Reading substitutions in a minibinder for a cupin-domain protein

The target is a cupin type-2 domain-containing protein: MFEARGAHTFDYSLHQGSPTRMQFHFADSMAMPVAIQTWELEPGGYEGMHSHHGDGMAVEEFYLVLEGSAQMQVGQEHYELGAGDSVLAPAEVEHDLRNTGDGVLRVLVVWGEAGSKDFSGFGSLAASLAARAEGTDGTRG

The starting binder is a helical protein of 72 residues: GRPLTPKEKREKAILEILLEDFKGSPEVKEYLEELKERFEEAAARNTIVILYLGYRDTGDKGYLEAFVKSRR

The site combines target strands, carrying Phe10, Tyr12, Phe24 and Trp111, with loops that include the stretch from Phe26 to Met32 and, farther along, His52, Asp55 and Met57. The binder meets it mainly with its third and fourth helices. Nothing here is measured in a lab: every structure and outcome is a computational prediction. Each round modifies the best design so far, called the parent.

If N46Q+R56I is tested in round 1, it should come out behind the parent. Binder Asn46 hydrogen-bonds to the backbone of target Met30 and Met32, whereas the longer Gln only rests against the loop. Ile56 gives up the arginine's salt bridge to target Asp55 and its backbone bond to Met57. Either polar loss could be responsible.

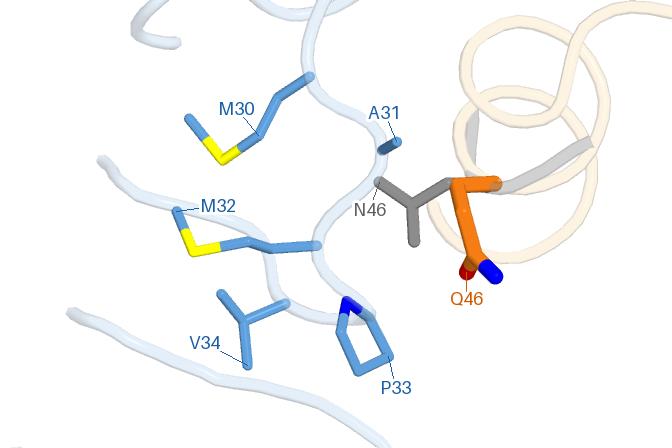
N46Q beside target Met30 to Val34, with the old side chain in gray, the new one in orange and target residues in blue. Here and below, any dashes link polar atoms that lie close in one sampled model; the text follows the consensus of the predictions, so the two can differ.

In round 2, N46R+T47L raises predicted affinity. Binder Arg46 keeps the asparagine's backbone bonds and adds others to target Ala27 and Val34. Arginine's long reach and multiple donors suit a loop offering backbone carbonyls. Leu47 trades threonine's bond to the target Ala27 backbone for nonpolar contact with Phe24. The pair shares the credit and enters the parent.

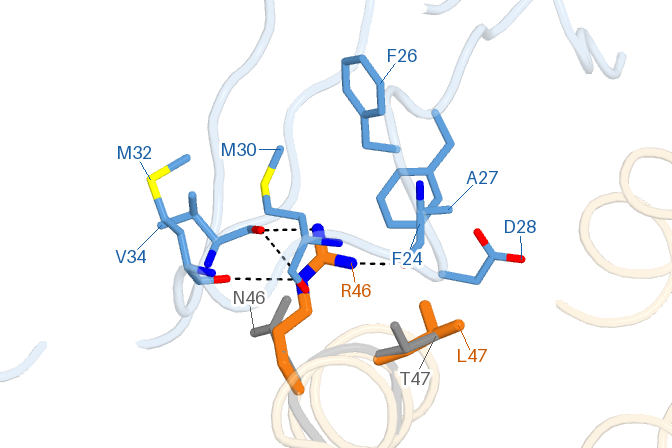
N46R+T47L with target Phe24, Ala27, Met30, Met32 and Val34.

Round 3's Y31R+L53F is expected to make the binder bind much worse. In the parent, binder Tyr31 only grazes target Asp28, while Leu53 lies against target Met57 and Val59. The variant cannot be placed reliably on the target, so contacts cannot tell us which substitution does the damage.

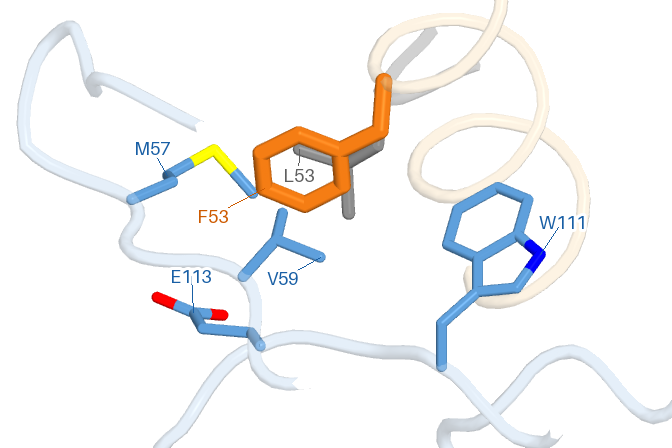
L53F near target Met57, Val59 and Trp111.

Round 4 brings R10I+A43W+R46M+R56H, and predicted binding is far down against the parent. No dependable arrangement emerges. The binder surrenders arginines that engage target Glu113, the loop around Met30 and the Met57 backbone, while putting a bulky ring beside target Ser29. Any of these could contribute.

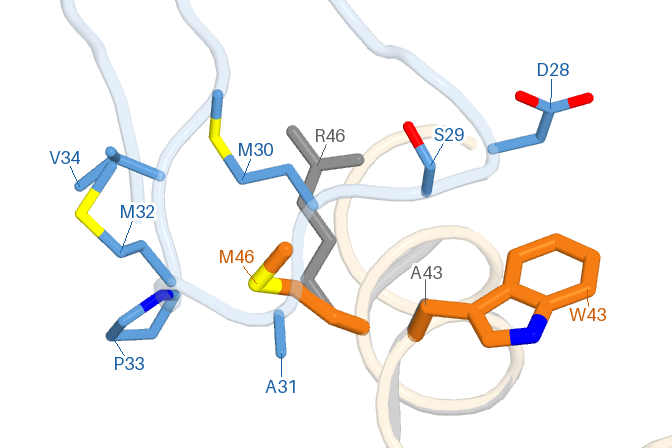
R46M and A43W laid onto the parent's pose, beside target Asp28 to Val34.

Tested in round 5, A43P+T58V should come out ahead of the parent. Binder Ala43 touches only target Ser29, but the proline ring also reaches Met30 and Ala31. Val58 keeps threonine's contact with target Tyr12, replacing a hydroxyl with a methyl. Better nonpolar fit is a plausible explanation, and both substitutions are carried forward.

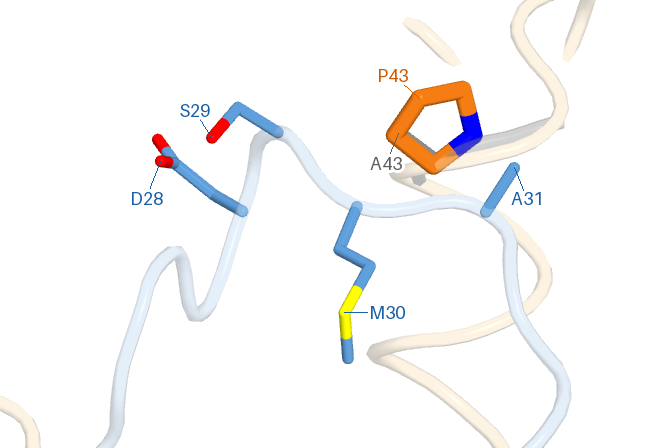
A43P against target Ser29, Met30 and Ala31.

In round 6, R46V+Y52V+L53M+R56M lowers predicted affinity. Binder Val46 touches the target loop but has no side-chain donors for its backbone. Val52 and Met56 both give up polar bonds to target Asp55. Met53 leaves target Val59 and reaches Gly112 and Glu113, which apparently does not make up for the losses. The parent stays.

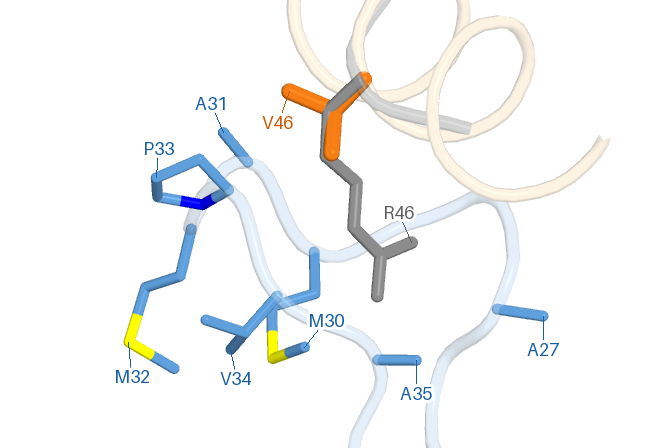
R46V beside target Ala27 and the loop from Met30 to Ala35.

With G54T+Y63F, round 7's variant is expected to bind about as well as the parent. Binder position 54 just brushes target Trp111 as either Gly or Thr. Phe63 retains the tyrosine's contacts with target Phe10 and Tyr12 but loses Leu14, suggesting that the hydroxyl is dispensable. The pair is not adopted here.

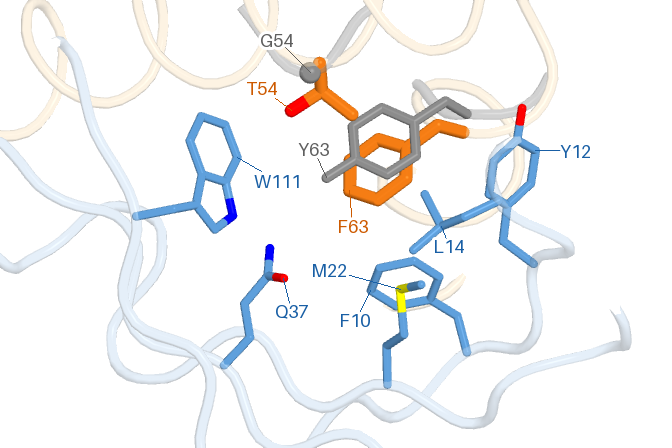
Y63F and G54T with target Phe10, Tyr12, Leu14 and Trp111.

For R46V+Y52R in round 8, predicted binding is down. Binder Val46 again forfeits the bonds to the target loop. Arg52 finds no lasting partner, where tyrosine bonded to target Asp55 and leaned on Met57. A nearby acid does not guarantee that a new arginine forms a salt bridge.

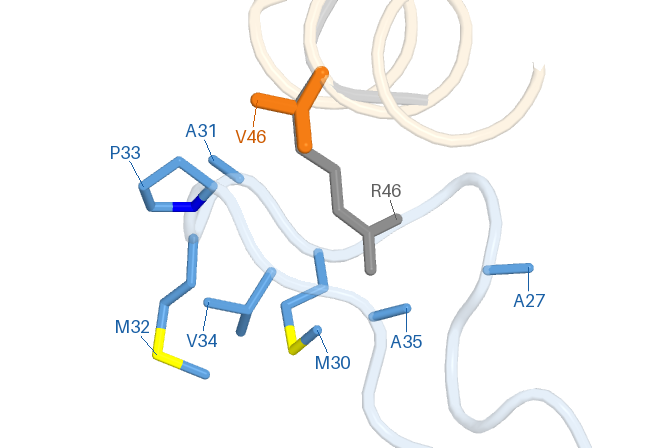
R46V with target Ala31, Met32, Pro33 and their neighbors.

Round 9's L47F+L51Y should finish behind the parent. Binder Phe47 touches the same target residues as leucine, Phe24, Ala27 and Asp28, while Tyr51 loses leucine's faint contact with Phe24. Binder Arg46 also slips off that ring. Crowding is possible, but the contacts do not clearly explain the drop.

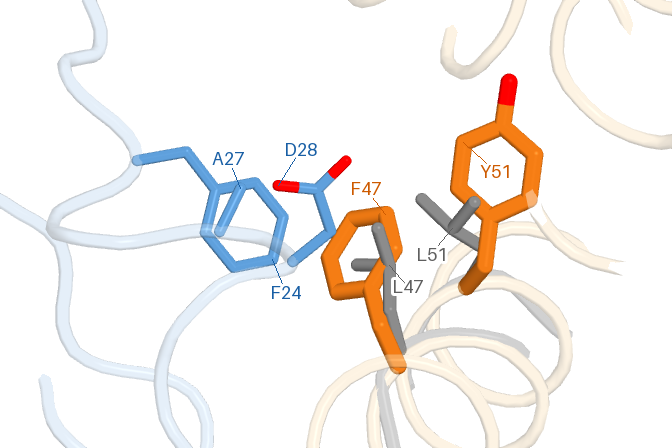
L47F+L51Y near target Phe24, Ala27 and Asp28.

In round 10, P43L+Y63F sharply lowers predicted affinity. Binder Leu43 covers the same target residues as proline, and Phe63 behaves as before, but binder Arg38 loses its salt bridge and backbone bond to target Asp28. Since Y63F is tolerated in round 7, suspicion falls on Leu43, whose bulk or flexibility may reseat this end of the helix.

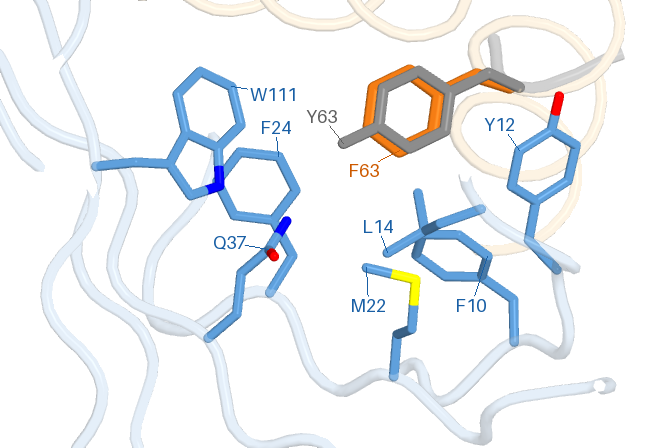
Y63F among target Phe10, Tyr12 and Leu14.

L53Q+R56M+D57S+Y63H, in round 11, is expected to make the binder bind worse. Binder Gln53 places a polar amide against nonpolar target Met57, Val59 and Trp111, and Met56 drops the salt bridge to target Asp55. Ser57 still bonds to target His52, while His63 keeps Tyr12 but leaves Phe10 and Leu14. Binder Ser70 also loses its bonds to target His8, so the cost may be spread widely.

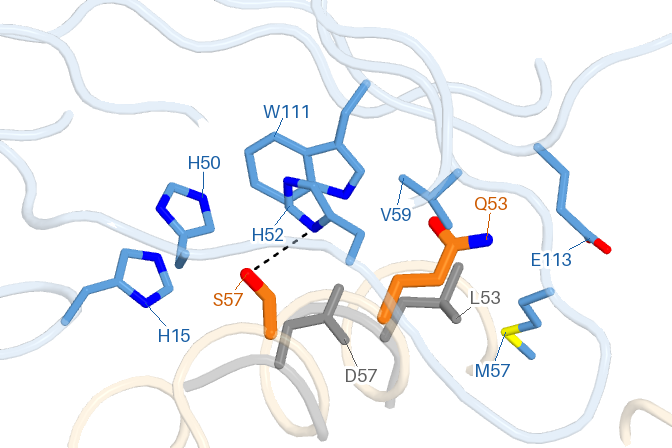
L53Q and D57S with target His15, His52, Met57, Val59 and Trp111.

Round 12 makes R56L+D57Y+D60E+R71L, with predicted binding far down. Binder Tyr57 leaves target His52 for new hydrogen bonds to Glu47 and His95, and Glu60 preserves the bond to target Tyr12. However, Leu56 and Leu71 abandon salt bridges to target Asp55 and Asp28. New hydrogen bonds need not repay what is lost elsewhere.

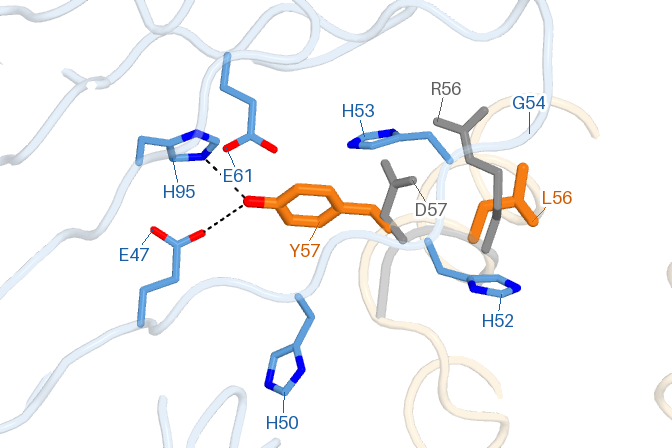
D57Y and R56L near target Glu47, His52, Glu61 and His95.

If G62L+A66G is tested in round 13, it should fall well behind the parent. Binder Gly62 lies just within reach of target Tyr12, and Ala66 sits on Phe10. The variant has no trustworthy placement. Leucine may lack room, while glycine removes a contacting methyl and tends to loosen helices, but both explanations are conjecture.

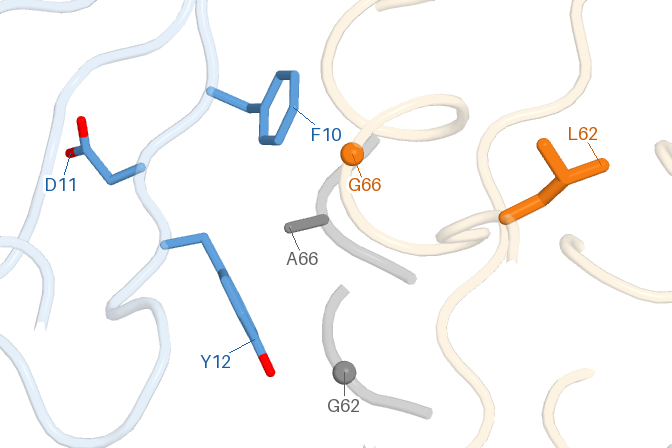
A66G and G62L laid onto the parent's pose, beside target Phe10, Asp11 and Tyr12.

In round 14, R46W+D60M greatly lowers predicted affinity. Binder Trp46 replaces arginine's network along the target loop with a backbone bond to Ala31 and contact with Ala31 and Pro33. Met60 cannot reproduce aspartate's hydrogen bond to target Tyr12. Polar attachments thus weaken at separate ends of the site, which may explain the size of the drop.

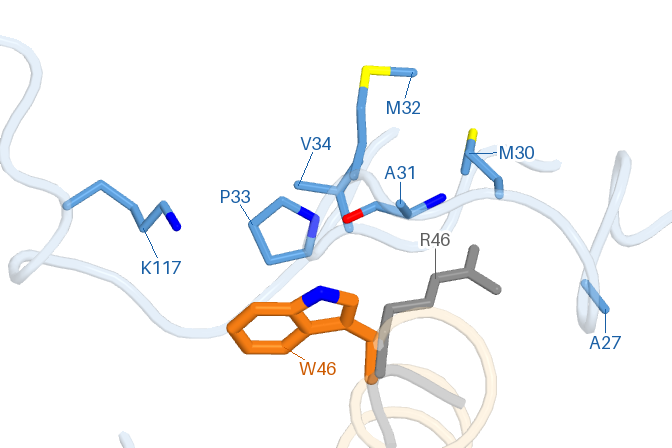
R46W beside target Met30, Ala31, Met32 and Pro33.

Round 15's A44V+I50L+G54T+Y63F is expected to make the binder bind better. Binder Val44 newly grazes target Asp28, and Leu50 meets the same target residues as isoleucine: Phe24, Val34, Ala35 and Trp111. Thr54 and Phe63 repeat their round 7 contacts. Nearby, binder Arg46 and Arg71 gain backbone bonds to target Phe26 and Phe24, respectively, although Arg10 loses its salt bridge to target Glu113. A subtle reseating may explain the gain, with no single substitution isolated. All four join the parent.

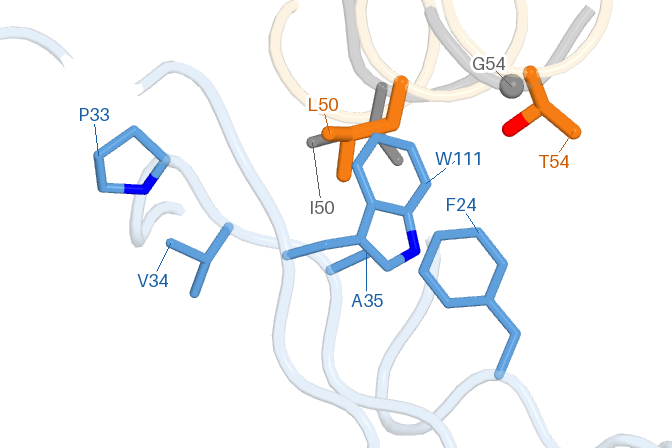
I50L and G54T with target Phe24, Val34, Ala35 and Trp111.

For L47A+L50V+D60I+S70E in round 16, predicted binding is far down, and no reliable complex emerges. The substitutions shrink both binder leucines on target Phe24, remove the aspartate that bonds to target Tyr12, and replace the small serine at target His8 with a long, charged side chain. The blame cannot be divided.

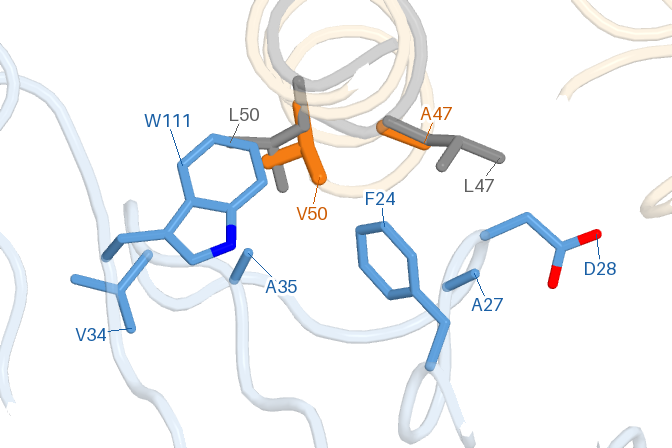
L50V and L47A near target Phe24, Ala27, Val34 and Trp111.

P3K+L50I+L53Y+D57S should come out level with the parent in round 17. Binder position 3 stays clear of the target, and Ile50 keeps leucine's contacts except target Val34. Tyr53 adds contact with target Val59 and a hydrogen bond to His52, just as Ser57 gives up aspartate's bond to that histidine. These changes may offset each other, and Tyr53 shows that a ring can fit here, despite round 3. The parent is retained.

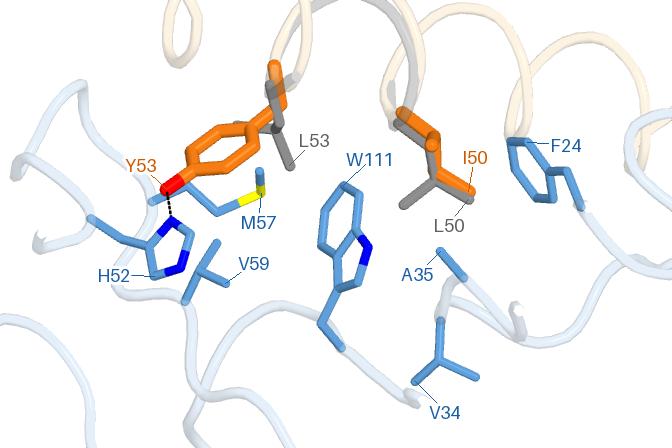
L50I and L53Y with target Phe24, His52, Met57, Val59 and Trp111.

In round 18, T54L+F63I leaves predicted affinity about unchanged. Binder Leu54 makes fuller contact with target Trp111 than threonine does, and Ile63 keeps the contacts with target Phe10 and Tyr12, while binder Arg71 loses its bond to the target Phe24 backbone. Position 63 apparently need not be aromatic. Neither substitution is kept.

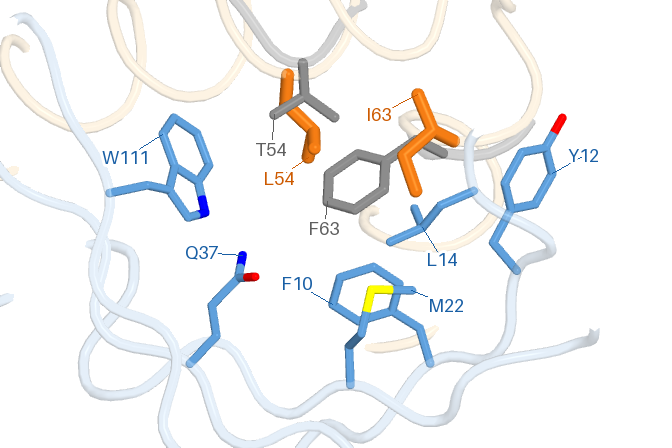
F63I and T54L with target Phe10, Tyr12 and Trp111.

With R46V+V58Q, round 19's variant is expected to bind no differently from the parent. Binder Val46 again loses the backbone bonds to the target loop. Gln58, where valine simply touches target Tyr12, hydrogen-bonds to Tyr12 and His15 and also contacts Leu14. Since R46V accompanies predicted declines in rounds 6 and 8, Gln58 may be compensating, although the parent and companion substitutions differ. The parent stands.

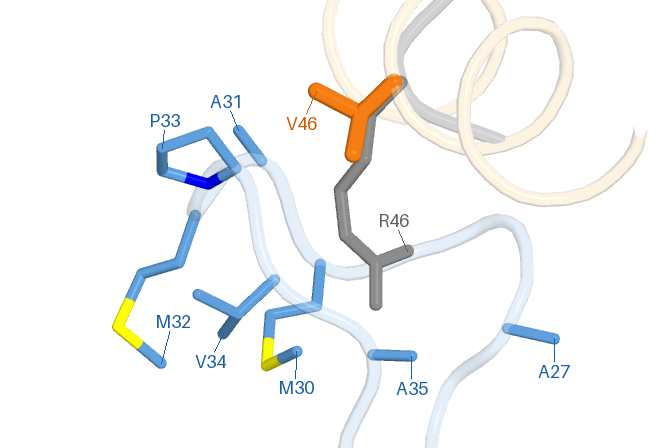
R46V against target Ala31, Met32 and Pro33.

The best design overall is the one from round 15, carrying A43P+A44V+N46R+T47L+I50L+G54T+T58V+Y63F. Its interface is modelled with confidence, and it is predicted to bind far better than the start.

Its sequence is: GRPLTPKEKREKAILEILLEDFKGSPEVKEYLEELKERFEEAPVRRLIVLLYLTYRDVGDKGFLEAFVKSRR

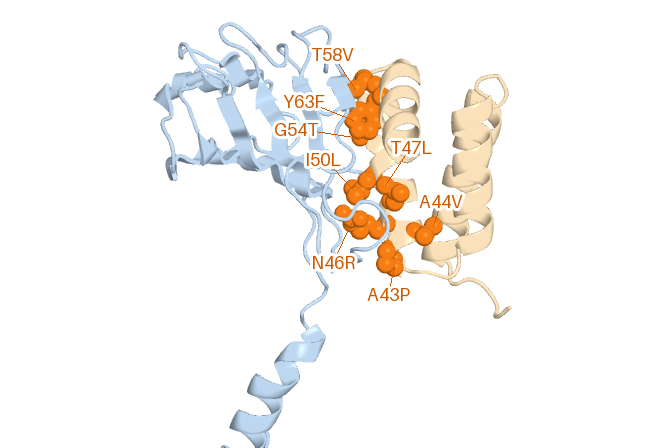
The whole final complex, with the target in pale blue, the binder in pale orange and side chains that differ from the start as orange spheres.

The predictions favor a nonpolar center flanked by polar attachments. On the binder, that means Leu47 and Leu or Ile at 50 over target Phe24, with Leu53 against target Met57 and Trp111; Tyr53 is tolerated in one combination. Target Phe10 and Tyr12 are covered by binder Ala66, Phe67, Val58 and a hydrophobic residue at 63, whether Phe, Tyr or Ile. Gln58 is a possible polar alternative, though it never appears alone.

Around that center, the predictions favor a compact Pro43 against the target's Ser29 to Ala31 loop and Arg46 donating hydrogen bonds to the neighboring backbone. They also favor keeping binder Arg56 at target Asp55, Asp60 at target Tyr12, Ser70 and Arg71 at target His8, and Arg38 at target Asp28.

The things to avoid, as predicted, are bulky residues at binder position 43, shrinking the central leucines, putting an amide at 53, enlarging Gly62 while trimming Ala66, and removing polar attachments without supplying replacements. Because every round combines substitutions, these preferences are inferences from the pattern as a whole.